Student: The target is the transcription termination/antitermination protein NusG: MSEAPKKRWYVVQAFSGFEGRVAQSLREHIKMHGMEELFGEVLVPTEEVVEMRAGQRRKSERKFFPGYVLVQMIMNDESWHLVRSVPRVMGFIGGTSDRPAPITDKEADAILNRLEKASEAPRPKTMFEAGEVVRVNDGPFADFNGTVEEVDYEKSRLKVSVSIFGRATPVELEFGQVEKLD

The starting minibinder is: MSELERLRERFRRFMRFQRRVLGRPARGDDADDEAFDYHLARSGGSLRRFARKLEANEILMRRIDRWRRERERQ

Modelled complex:
Amino acid sequence: MSEAPKKRWYVVQAFSGFEGRVAQSLREHIKMHGMEELFGEVLVPTEEVVEMRAGQRRKSERKFFPGYVLVQMIMNDESWHLVRSVPRVMGFIGGTSDRPAPITDKEADAILNRLEKASEAPRPKTMFEAGEVVRVNDGPFADFNGTVEEVDYEKSRLKVSVSIFGRATPVELEFGQVEKLD
Amino acid sequence: MSELERLRERFRRFMRFQRRVLGRPARGDDADDEAFDYHLARSGGSLRRFARKLEANEILMRRIDRWRRERERQ
């Protein structure tokens, strides 16, 4: 019985603060060199919210770090060289310099499960509509009511007009920071 | 103790562990508290989302620590 080689998860070290760019560049290099069959997902476990490419403006010293990128791939000479050709990649972690070791399948599953759940909205399946009145339940505007002006389901964000001292103040909130009123 | 306070202490422990694994100098809790506030805000203020992200990073760092310990024994 013939089975295709299994893609395994490898840890790649990038320059600190460049892990998001390295992940993006790697995805581009994979496509450019036609190696999509050797690669799967590329993940950055130290997730950083990069609004408007804020990551391009050098992160503050408060960054969580370090610069790790998880790469799902079939390891061979071609895929190994492709990864190392990406700017700001320092190399693979684990194993030897000639034979990088993958993380175990159990570890990979546990990491992926947590990262997948971390990206979900705290209040799943709740649909918001423009014009709806909500109560802010978290953040500096907690306990204020507001009217939903816009809903961004792709980013799980709301633009809410909060009334403060009789003035409508637009505030951008996540779905989890508001609750519907009856 | 609040959920926020429990998660902050967990984050402090992780940051100390990570520095130890990476061979970095010790830092005081004040610096880790600033990092905690920064990353919680970038998780949209969601303790649950931040905790899951922290858990994933704890698993990864334990794997890296194991690789480093194995290399030191060889």

Tutor: Every structure and binding outcome here is computed rather than measured.

Student: What happens with binder Ala35 to Glu in helix 2, together with Leu54 to Trp in helix 3?

Tutor: The pair is predicted to bind worse. Neither position had a steady contact. Glu35 now forms a salt bridge with target Arg62, and Trp54 grazes target Phe65. However, the binder shifts and loses hydrogen bonds to the target backbone at Pro45 and Gly95, which may outweigh the gains.

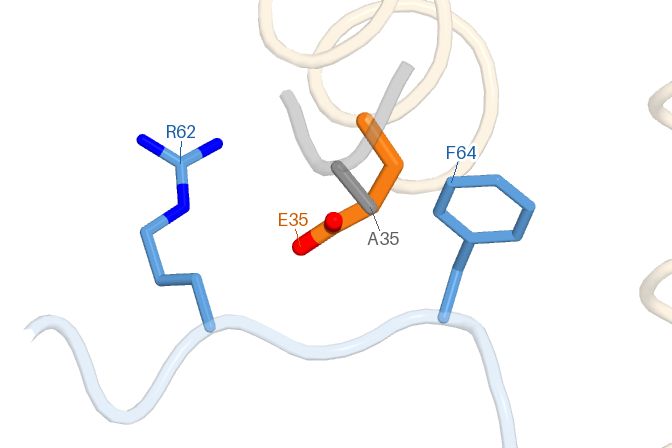
Ala35 to Glu near target Arg62 and Phe64, with the old side chain gray, the new orange and the target blue. These views use one predicted model apiece and draw its polar contacts as dashes; the description keeps to bonds found in a majority of the models.

Student: Back on the starting design, what about Arg71 to Lys in helix 3?

Tutor: Predicted binding is about the same. Arg71 hydrogen-bonds to the backbone of target Gly95, which the shorter lysine only brushes, so that bond seems dispensable. We keep arginine.

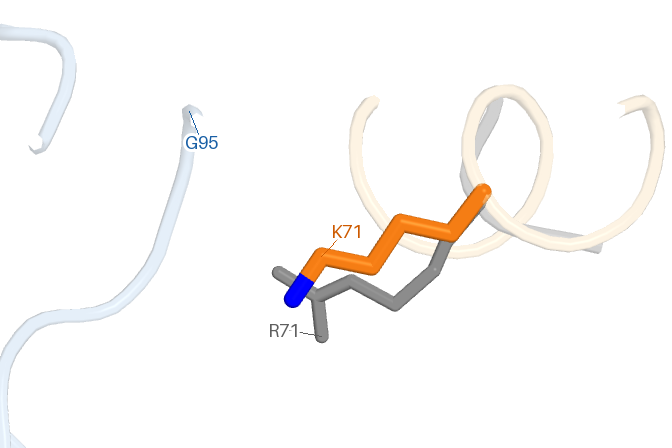
Arg71 to Lys beside target Gly95.

Student: And Leu60 to Phe, also in helix 3?

Tutor: That is strongly disfavored by the calculation. Leu60 nestles against target Val11, Pro45, Tyr68 and Leu70, while the variant has no reliable placement. A rigid ring may not fit this hydrophobic pocket.

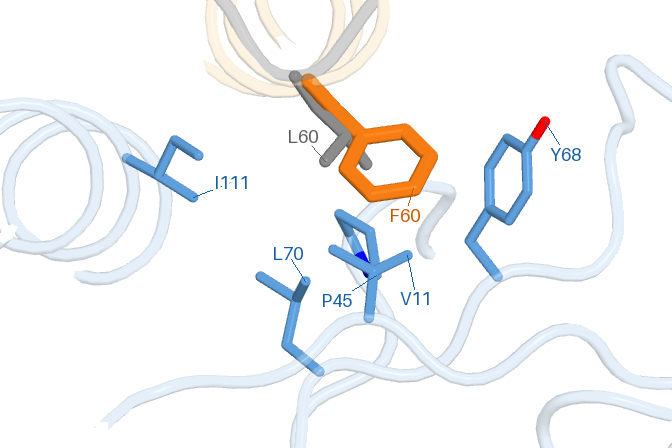
Leu60 to Phe, overlaid on the earlier pose, among target Val11, Pro45, Tyr68, Leu70 and Ile111.

Student: How about Leu60 to Met, with Arg24 to Ile in a loop?

Tutor: This too is predicted to bind far worse, with no dependable pose. Arg24 had no steady contact, so I suspect the pocket prefers leucine's branched shape, though the methionine edit is not isolated.

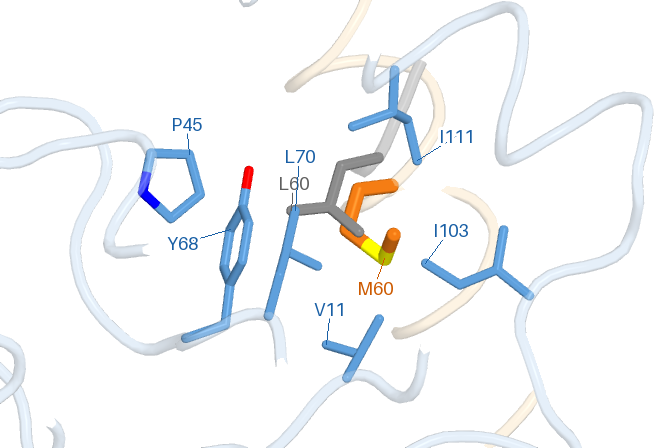
Leu60 to Met among target Val11, Pro45, Tyr68, Leu70, Ile103 and Ile111.

Student: What do Glu34 to Asp and Arg42 to Asn do in helix 2?

Tutor: They leave predicted binding essentially unchanged and are dropped. Position 34 loses a faint touch on target Arg62. Position 42 trades glancing contacts with target Glu48, Val49 and Val50 for packing against Glu48.

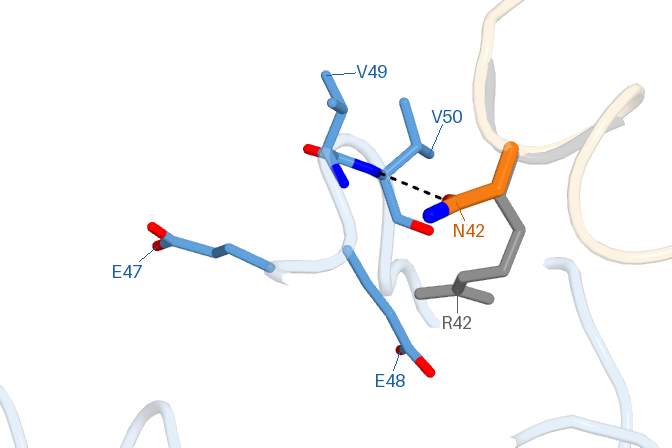
Arg42 to Asn near target Glu47, Glu48, Val49 and Val50.

Student: Next is Phe11 to Ile in helix 1, with Arg52 to Trp in helix 3.

Tutor: Together they are predicted to improve binding, and this becomes the running best. Ile11 keeps the contact with target Phe64. Trp52 lies against target Lys117 and Ala118, as arginine did, but leaves Arg114. Binder Phe50 and Leu54 also gain contacts in the target's Phe64–Phe65 patch. Better hydrophobic packing may help, as may removing a positive charge beside basic residues, but neither edit can be credited alone.

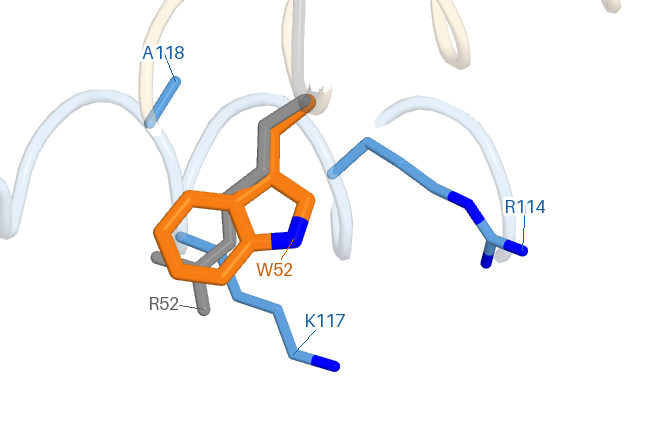
Arg52 to Trp beside target Arg114, Lys117 and Ala118.

Student: On that design, what does Arg42 to Lys do?

Tutor: The calculation is about neutral, so arginine stays. Both are positively charged, and neither makes a steady target contact here.

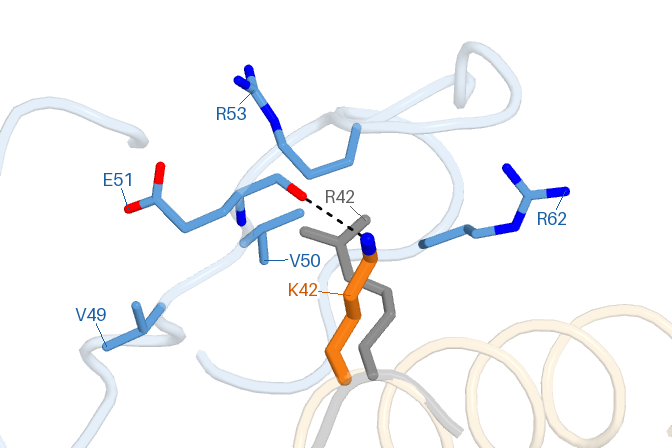
Arg42 to Lys near target Val49, Val50, Glu51, Arg53 and Arg62.

Student: And Asn57 to Ala in helix 3?

Tutor: It is predicted to bind far better and becomes the running best. Asn57 hydrogen-bonded to the backbone of target Pro45 and rested against Phe65. Ala57 gives up that bond and contacts both Phe64 and Phe65. The binder shifts, with its Phe14 moving onto target Phe64, Met15 reaching Arg62 and Gln18 bonding to the Lys63 backbone. A small nonpolar side chain probably lets the aromatic patch settle in more snugly.

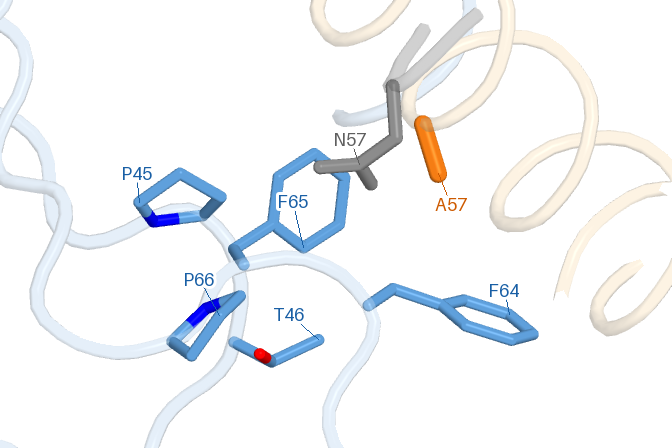
Asn57 to Ala near target Pro45, Thr46, Phe64, Phe65 and Pro66.

Student: From there, what about Arg27 to Gln in a loop, plus Glu55 to Tyr in helix 3?

Tutor: The pair underperforms badly in silico and yields no trustworthy pose. Arg27 formed a salt bridge with target Glu61, and Glu55 one with target Arg114. Neutral replacements can form neither, though which loss matters more is unclear.

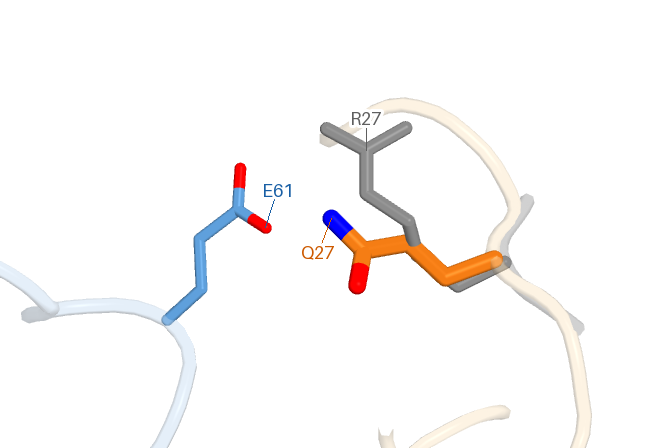
Arg27 to Gln, overlaid on the earlier pose, beside target Glu61.

Student: How does Lys53 to Leu in helix 3 fare?

Tutor: Predicted binding hardly moves, so lysine stays. Leucine keeps the packing on target Phe64 and adds Ala118, but binder Arg49 now sits near the like-charged target Arg123, perhaps offsetting the gain.

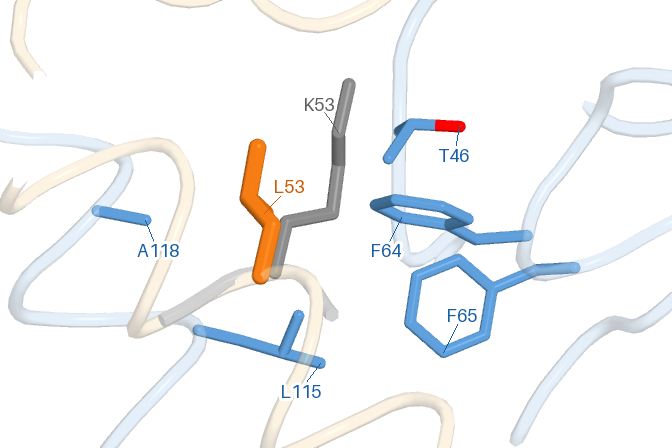
Lys53 to Leu near target Thr46, Phe64, Phe65, Leu115 and Ala118.

Student: And Phe14 to Tyr in helix 1?

Tutor: It is predicted to impair binding. Tyrosine still lies against target Phe64 and adds a hydrogen bond to its backbone, while binder Met61 loses target Tyr68. The new bond may not repay the cost of taking a hydroxyl out of water.

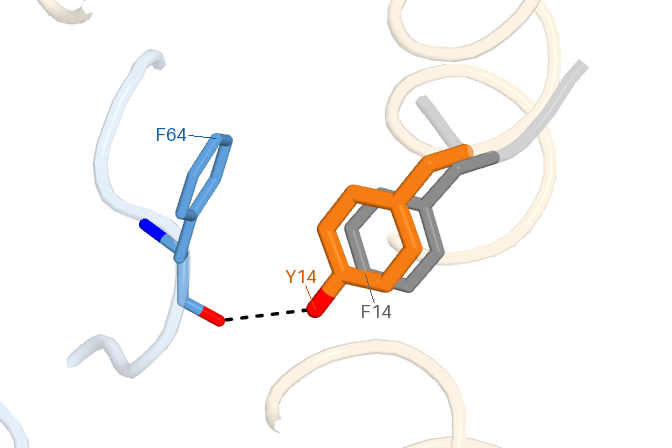
Phe14 to Tyr beside target Phe64.

Student: What about Leu22 to Glu in the same helix?

Tutor: The calculation strongly disfavors it. Leu22 only skimmed target Pro66 and Tyr68, whereas glutamate presses on Pro66 and hydrogen-bonds to Tyr68. Yet binder Met15, Gln18 and Lys53 lose contacts along target Arg62 to Phe64. A charge beside this nonpolar surface plausibly costs more than it gains.

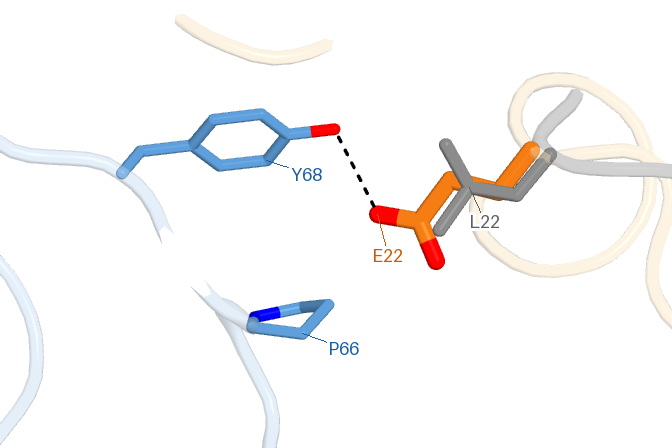
Leu22 to Glu beside target Pro66 and Tyr68.

Student: What does Arg49 to Lys in helix 3 do?

Tutor: It performs about equally in silico and is not kept. Lysine still touches target Ala118 but loses arginine's hydrogen bond to that backbone and its contact with Ala121. Those appear to contribute little.

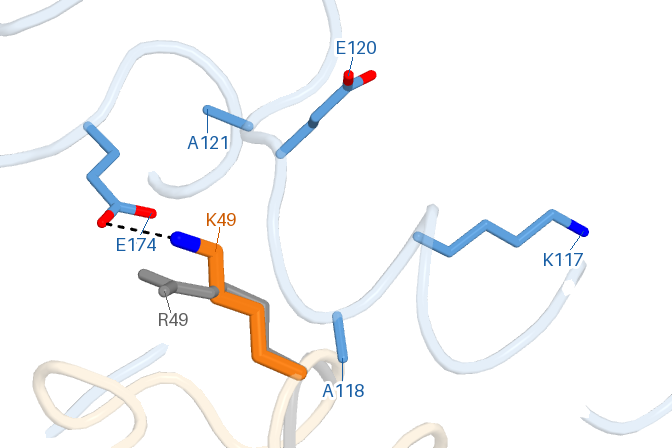
Arg49 to Lys near target Lys117, Ala118, Glu120, Ala121 and Glu174.

Student: And Gly44 to Ala, in the loop before helix 3?

Tutor: That is predicted to bind worse. A faint contact with target Pro124 disappears, as does binder Arg42's hydrogen bond to the target Glu47 backbone. The loop may need glycine's backbone freedom.

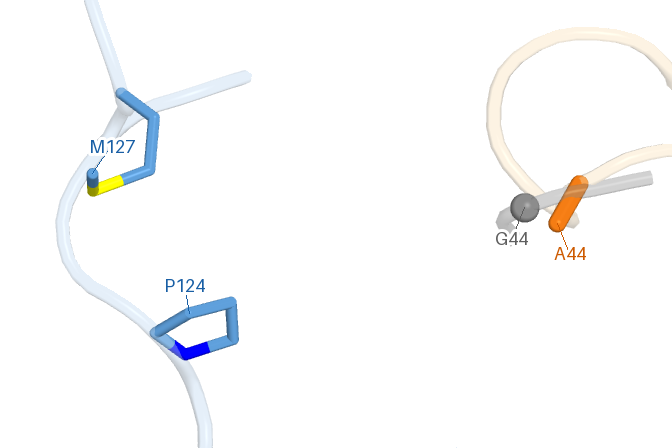
Gly44 to Ala near target Pro124 and Met127.

Student: What about Leu54 to Ile with Ile59 to Tyr, both in helix 3?

Tutor: They are predicted to impair binding severely, leaving no credible pose. Leu54 lay against target Phe64, and Ile59 against target Glu107, Ala110, Ile111 and Arg114. Tyrosine may be too bulky there, or isoleucine's early branching may suit position 54 poorly. This trial cannot separate them.

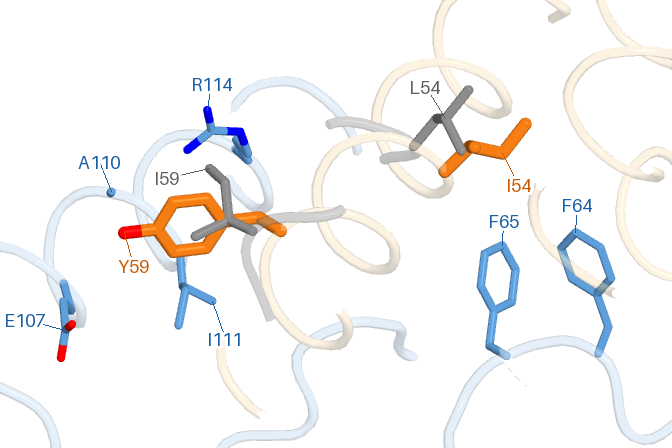
Leu54 to Ile and Ile59 to Tyr near target Phe64, Phe65, Glu107, Ala110, Ile111 and Arg114.

Student: Which design is best overall?

Tutor: The one carrying Phe11 to Ile, Arg52 to Trp and Asn57 to Ala, which is predicted to bind far better than the start: MSELERLRERIRRFMRFQRRVLGRPARGDDADDEAFDYHLARSGGSLRRFAWKLEAAEILMRRIDRWRRERERQ

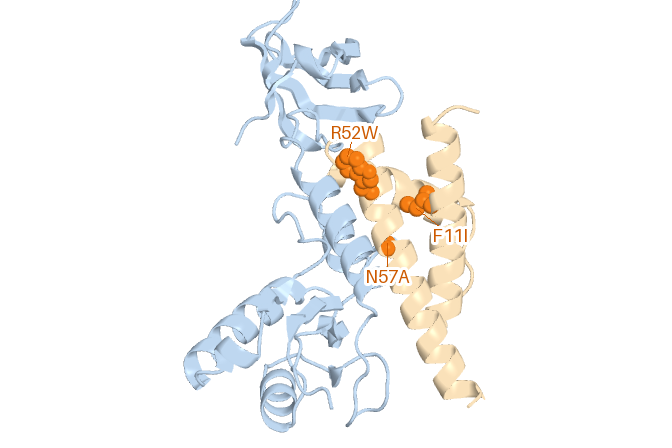
The final complex, with the target pale blue, the binder pale orange and the changed side chains as orange spheres.

Student: So what does this target want from a binder?

Tutor: The predictions favor nonpolar packing around target Phe64 and Phe65, from binder Ile11, Phe14, Met15, Phe50, Leu54 and especially a small Ala57. Along helix 3, they favor keeping Leu60 against target Tyr68 and Ile111, with Trp52, Ala56 and Ile59 on the target helix spanning Glu107 to Ala118. Binder Trp67 covers target Val11, Ile93 and Ile103, though no trial probes it. Binder Arg27 and Glu55 supply complementary charges worth retaining, while positions 42, 49, 53 and 71 tolerate the substitutions tried.

The predictions argue against an aromatic ring at 60, a hydroxyl at 14, a negative charge at 22 and alanine in place of Gly44. An added hydrogen bond or salt bridge is no guarantee of better predicted binding when it disturbs the surrounding fit.